The target is a dipeptide ABC transporter ATP-binding protein.

Target sequence: MSLLKVEHLIRYFSLKAGLTVHAVDDLSFSLEKGKTLGLVGESGCGKSTVGRAVLRLLDRFPGKSDGKIIFDGQDLNQVDKKVLGEIRKDMQMVFQNPYSALNPRINAGRAVQEPLNIYNIGLKPKRKEVVKDIFKEVGLEEYHMKRYPHEFSGGQRQRICVARALALEPKLIIADEPTSALDVSIQAQIINLLKELQEKRGLSFIFISHDLNIVENVSDDIAIMYLGQIVEHGPADAIFNNPKHPYTHALLSATPVADPDLEKRQVHIEGEVPSPINPPKGCRFHTRCPYKKDDCSSTEPEFKTIDGRLVSCHNPL

Starting minibinder sequence: MRELMELLQKFVENREPEASEKNRKVLKRISKKPGDEGSMAQAFLDTYENDPDLFLDVVRIMQ

Modelled complex:
């Protein structure tokens, strides 16, 4: 049974001079309980907007929102405000920059305890013991609870942010580029921590990243985003082993090698990234696609089921 | 458009006055380009100059 079902999600941002950014422009996906969906694409493709839209963090910003978000069987647009407040405890986020995610005037223990205090969870004397257990679970020590953010490395700050997200015992964590500000060796530690927490707690993740090696490591399914839309979606192993959309193929071919003495052949993505204000007609990737044909510039491709995944391309690879 | 998006991220990454002023000057230069990149850069420049907190929030969300 799906934990999350997103149907025809639209989120636009209104700028001055009447300009509209089509950040998320009609996309759909679902996430099963205990599974990870990797959400992948180039910078500015709308993947972070999807995460925030699902959590209902965008309602106060100018623009347009549409579509349906069903969480744990409940339509978020049809529940009253009290019920929505309870549902929000079950959906938490880990943001990309650990250096700006923590209040520098609050020690780490208080930062992790804060959600319990706000929602009045458990007895006050017991909350510190819960926080202590969470610190241990994320690979920190009790003495770290009294330290302030400047006394921690980026990796330790991210462990604190993960600990804070765990405080309300969520069902879903949206991890938005959770390792992008970290050194490569520290990235692996954070990824392993998230996988351990998923296994232990039965967590579901949406993992937002531009690093395909990380996404392959953590994801059960992936959705490849281009200019506000999903172009390929399905089991991660199927897509990584045999990509069917030309954009997905180009992304996988362009992944940097970690060892400079080991090089892989790469297909370069040619062409300038199109405007999100006036996106191309038809397949939005057609302006950069080496396999472009006549209908690609005029007709939006429909999704086709090919080898166990969905592909929005007129002529899949 | 990649230049504009990379610049917007720099506003979020370093909010020191000197860095923000440097980034604002680059944003103004990009705003003079023809086409959608210039128009979008001008809209972001106008937002930054009128409401910098809103600017930063929108940029963070769009990433």

All structures and binding effects described here were computed, not measured.

The first variant, D36Q, was predicted to bind worse than the starting design, which served as the baseline. Asp36, in helix 3 of the binder, had rested against the target's loop residues Ser275 and Asn278 and hydrogen bonded to both. Glutamine is longer and uncharged, so it may have suited that polar spot less well. The variant could not be placed reliably on the target, and the mutation was dropped.

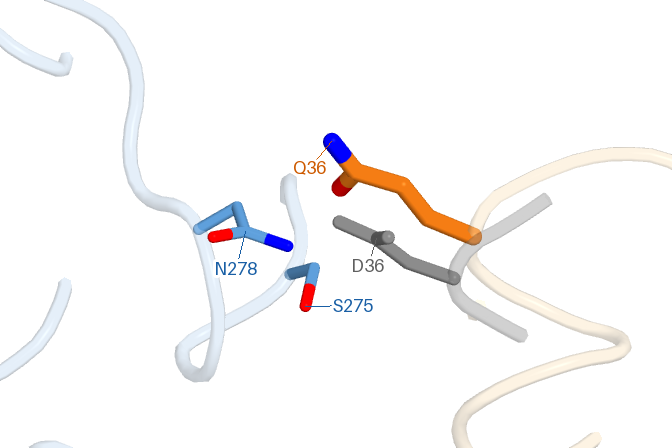
D36Q beside target Ser275 and Asn278, with the old side chain in gray, the new one in orange and the target's residues in blue. Throughout, dashed lines are the polar contacts of just the one model drawn; only those that persist from model to model count as bonds in the text.

I61Q, in helix 4, was predicted to impair binding. The binder's Ile61 had packed against target Phe13, Arg52, Leu58 and Phe61, while its backbone hydrogen bonded to target Thr49. No dependable binding mode emerged with glutamine. One possibility is that its long, polar side chain was hard to accommodate so close to that backbone contact. The baseline stayed as it was.

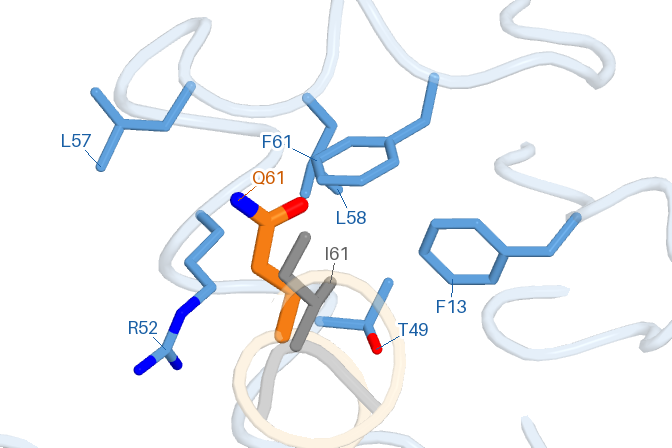
I61Q among target Phe13, Thr49, Arg52, Leu58 and Phe61.

Combining M5S with R15H gave a predicted loss. Binder Met5, in helix 1, had only grazed target Pro276, and binder Arg15, in a loop, had no consistent partner. Those contacts do not explain the result, and the variant's position on the target was uncertain. Serine favors helices less than methionine does, which could have mattered, but neither mutation was tested alone. Both were discarded.

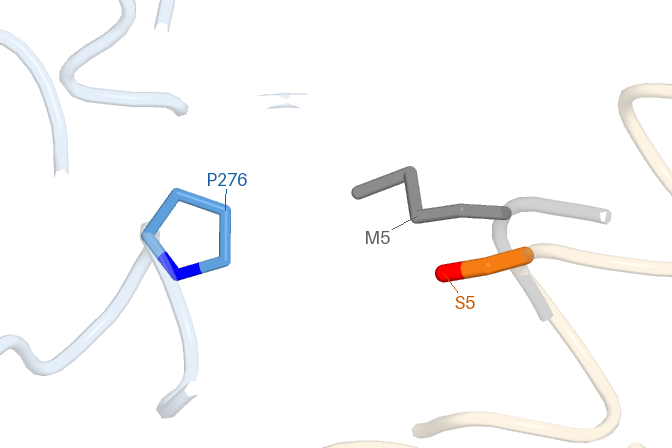
M5S next to target Pro276.

With D36N, computed binding went down. Asparagine is nearly the same size as aspartate, but it replaces one oxygen with an NH2 group and loses the charge. The model was too uncertain to show whether the hydrogen bonds to target Ser275 and Asn278 survived. Since both amides fared worse, a reasonable inference is that this site prefers a carboxylate, a strong acceptor for serine and asparagine donors. The binder kept Asp36.

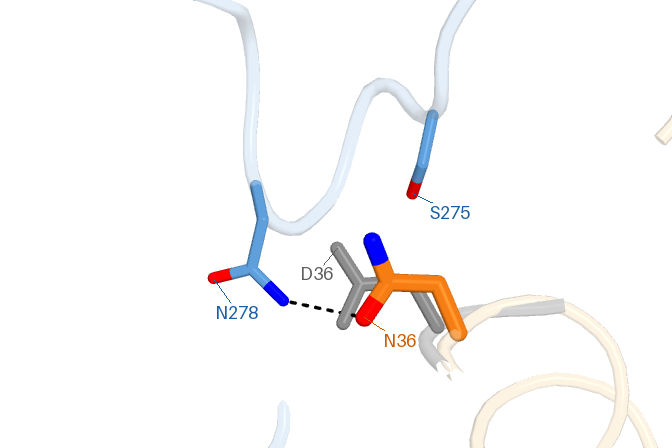
D36N with target Ser275 and Asn278.

The next variant paired N50E with R60Q and was predicted to bind better. In binder helix 3, Asn50 had only brushed target Lys16, whereas the longer, negatively charged Glu50 formed a salt bridge with it. Binder Asp46 also came to rest against that lysine. In helix 4, Arg60 had been in marginal contact with target Arg52, and Gln60 lightly touched both that residue and target Ser48.

Elsewhere, binder Met1 lost a backbone hydrogen bond to target Glu272, and binder Glu37 no longer sat close to that like charge. The new salt bridge and the removal of a positive charge near target Arg52 are both plausible contributors, but their effects could not be separated. Both mutations entered the baseline.

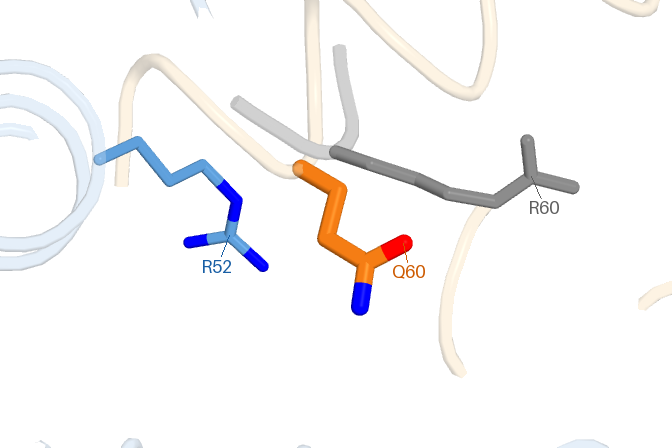
R60Q alongside target Arg52.

D36E together with I61L produced a large predicted loss. Both look conservative on paper. However, glutamate pushes the carboxylate that had bonded to target Ser275 and Asn278 one carbon farther out, and leucine moves the branch point of the side chain that had lain against target Phe13, Leu58 and Phe61. Either change of shape could have spoiled the fit, and there was no trustworthy model of the complex to tell them apart. Neither was kept.

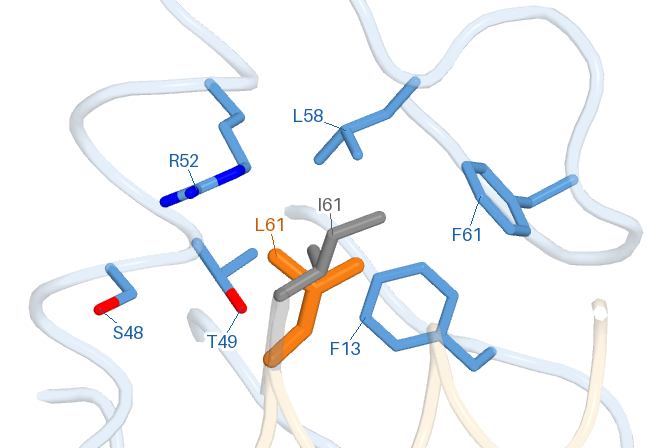
I61L surrounded by target Phe13, Ser48, Thr49, Arg52, Leu58 and Phe61.

The variant carrying M40E and Q63S was predicted to bind far worse. Binder Met40, in helix 3, had lain on a nonpolar patch formed by target Val21, Pro276 and Ile277. The binder's C-terminal Gln63 had hydrogen bonded to target Ser43 and, backbone to backbone, to Gly46 and Lys47. Burying a charge on a greasy surface is usually costly, and serine has less reach than glutamine. Both explanations remain guesses, because the mutations came together and the variant found no convincing placement. The baseline was unchanged.

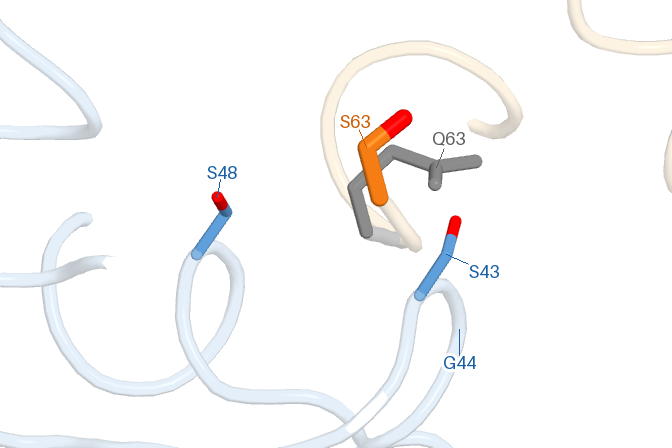
Q63S near target Ser43, Gly44 and Ser48.

Computed binding fell sharply with M1W plus I61W. The binder's N-terminal Met1 had lain along target Val273, Ser275 and Pro276, while Ile61 occupied the site beside target Phe13 and Thr49. Tryptophan offers more nonpolar surface, but its rigid rings need room, which one or both sites may have lacked. Where the rings would sit could not be established, and the pair was rejected.

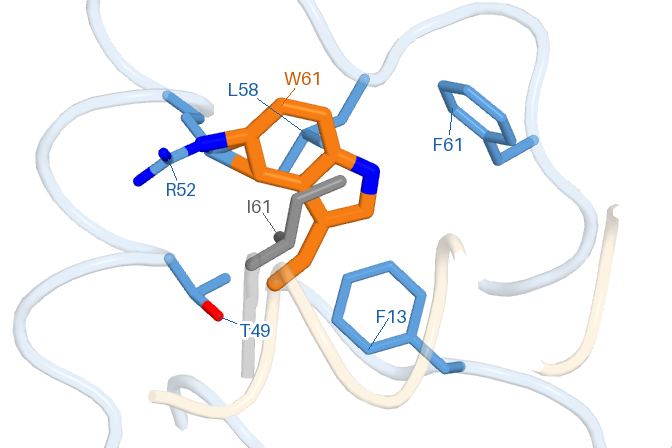
I61W with target Phe13, Thr49, Arg52, Leu58 and Phe61.

V58M, in helix 4, was predicted to improve binding greatly. Valine and methionine both packed against target Phe61. Elsewhere, binder Gln63 gained a backbone hydrogen bond with target Cys45, and binder Met62 lost its contact with target Val21. These modest shifts do not readily account for so large an effect, although a longer, flexible side chain may fit an aromatic ring more closely, and methionine suits a helix better than beta-branched valine. Met58 was carried forward.

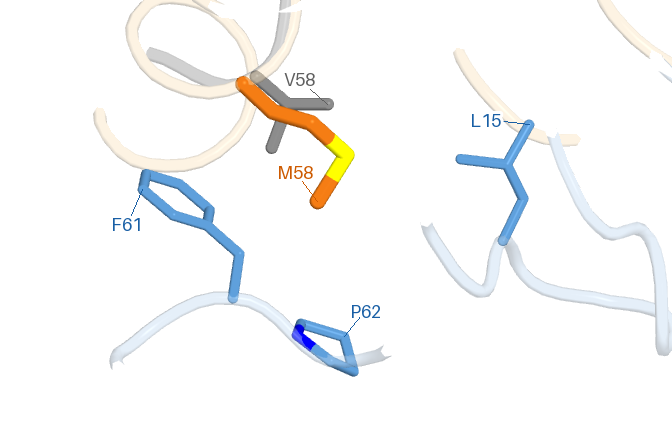
V58M beside target Leu15, Phe61 and Pro62.

F44L and Q60E, made together, gave a predicted gain. In binder helix 3, Leu44 packed against target Leu15, as phenylalanine had. In helix 4, Gln60 had only skimmed target Ser48, Arg52 and Gln96, whereas Glu60 formed a salt bridge with Arg52. Binder Met62 also regained its contact with target Val21.

Position 60 had now gone from positive to neutral to negative beside a target arginine, with a predicted improvement at each step. That fits charge complementarity, but each step included a second mutation, so the credit cannot be assigned. This variant became the baseline.

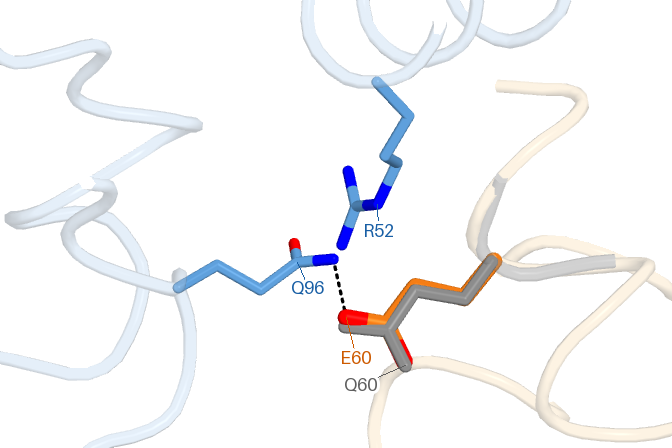
Q60E with target Arg52 and Gln96.

A43E, in helix 3, was predicted to be harmful. The binder's small Ala43 had sat against target Leu15 and Lys16. Glutamate kept the Leu15 contact, reached target Ala17 and Leu19, and hydrogen bonded to the backbone of Ala17. However, neither it nor binder Asp46 packed against Lys16 any longer. The added contacts perhaps failed to repay the disturbance around that lysine and the cost of partly burying a charge. Alanine was retained.

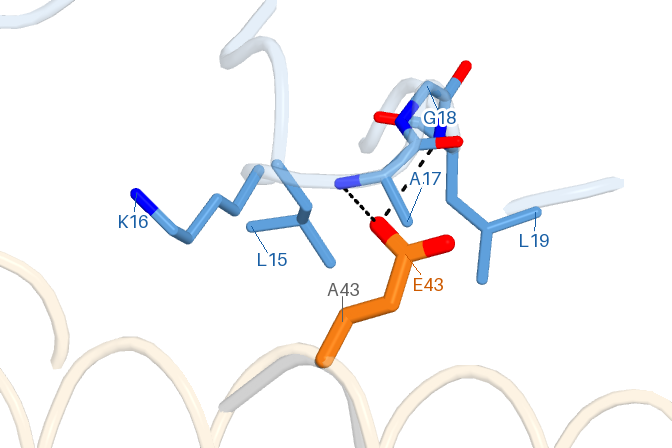
A43E beside the target stretch from Leu15 to Leu19.

The M62Y variant was predicted to bind worse than the baseline. Met62, in binder helix 4, had nestled against target Phe13 and Val21. Tyrosine lost Phe13 and made only glancing contact with target Val21, Gly44, Gly46 and Thr49, while binder Leu44 came away from target Leu15. The stiff ring apparently could not follow the path of the flexible methionine, so the extra bulk gave looser packing. The mutation was not adopted.

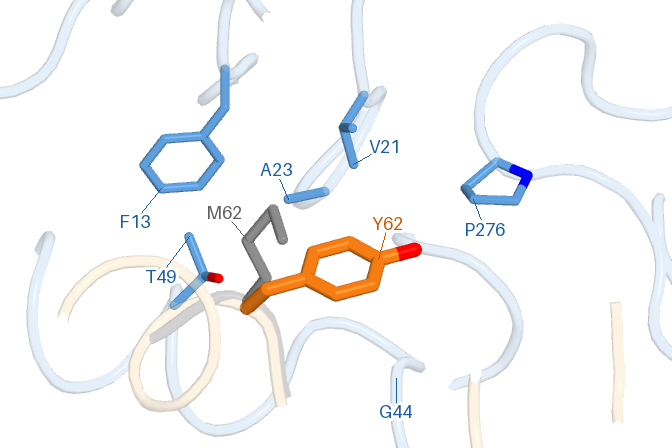
M62Y among target Phe13, Val21, Ala23, Gly44, Thr49 and Pro276.

M58L was predicted to be harmless, leaving computed binding about level. In this baseline, binder Met58 touched target Leu15 and Phe61. Leucine kept Phe61 and traded Leu15 for target Phe13. Both residues reach farther than valine and favor helices more, which may be why they performed alike. With no clear advantage to the swap, Met58 stayed.

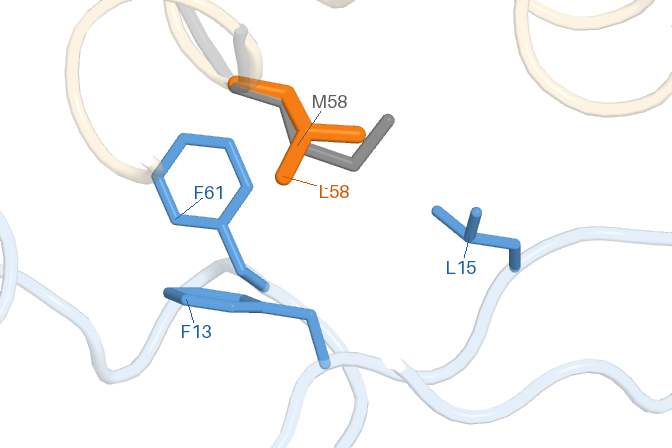
M58L with target Phe13, Leu15 and Phe61.

I61S was predicted to improve binding, and it was kept. Binder Ser61 gave up isoleucine's packing against target Arg52, Leu58 and Phe61, but retained the Phe13 contact and the backbone hydrogen bonding with Thr49. Elsewhere, backbone hydrogen bonds appeared between binder Met1 and target Glu272 and between binder Glu13 and target Asn97, although binder Glu37 was again near the like charge of Glu272.

The local contacts alone do not explain the gain. A smaller side chain may have let the binder settle differently, which would fit the predicted losses in variants carrying the bulkier glutamine, leucine or tryptophan. Those were made on earlier baselines, though, and the latter two came with a second mutation.

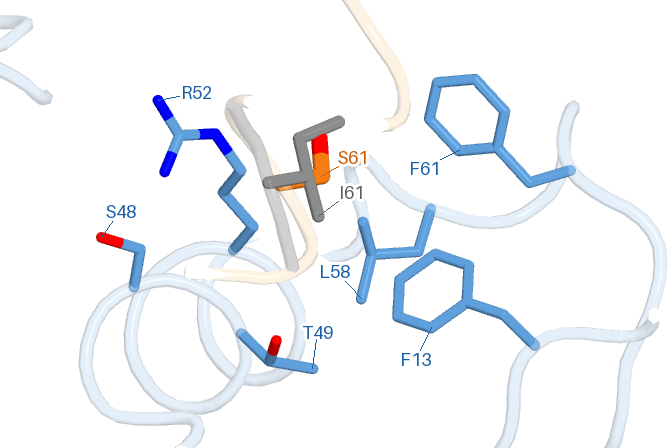
I61S among target Phe13, Ser48, Thr49, Arg52, Leu58 and Phe61.

That variant was the best overall and was predicted to bind far better than the starting design. It carried F44L, N50E, V58M, R60E (by way of glutamine) and I61S, and its interface was modelled with confidence.

Final sequence: MRELMELLQKFVENREPEASEKNRKVLKRISKKPGDEGSMAQALLDTYEEDPDLFLDMVESMQ

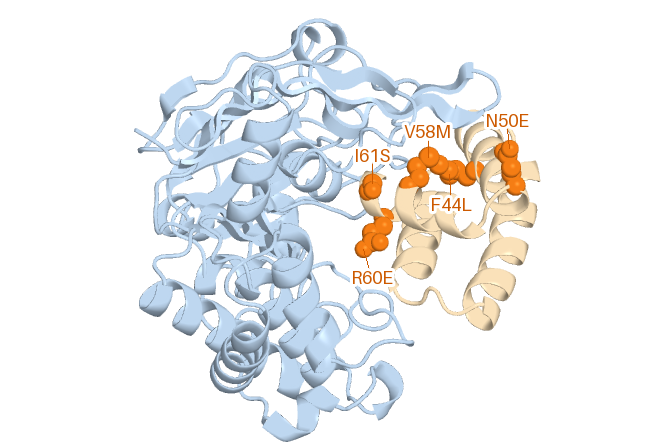
The whole final complex, with the target in pale blue, the binder in pale orange and the side chains that differ from the start as orange spheres.

For this target, the predictions favor a nonpolar face on binder helices 3 and 4. That means Met40 against target Val21, Pro276 and Ile277, a small Ala43 and a hydrophobic residue 44 against target Leu15, Leu54 and a methionine or leucine at 58 against target Phe61, and a flexible Met62 against target Phe13. Around that face they favor acidic side chains, with binder Glu50, Asp57 and Glu60 meeting target Lys16, Arg60 and Arg52, respectively. The preferred polar anchors are aspartate at 36 for target Ser275 and Asn278, a small serine at 61 with its backbone bonded to target Thr49, and Gln63 along the target segment from Ser43 to Lys47.

The predictions argue against amides at binder position 36, glutamate at 43, glutamine at 61 and tyrosine at 62. With less certainty, because these were only tried in pairs, they also disfavor glutamate at 36 or 40, leucine or tryptophan at 61, tryptophan at 1, serine at 5 or 63, and histidine at 15.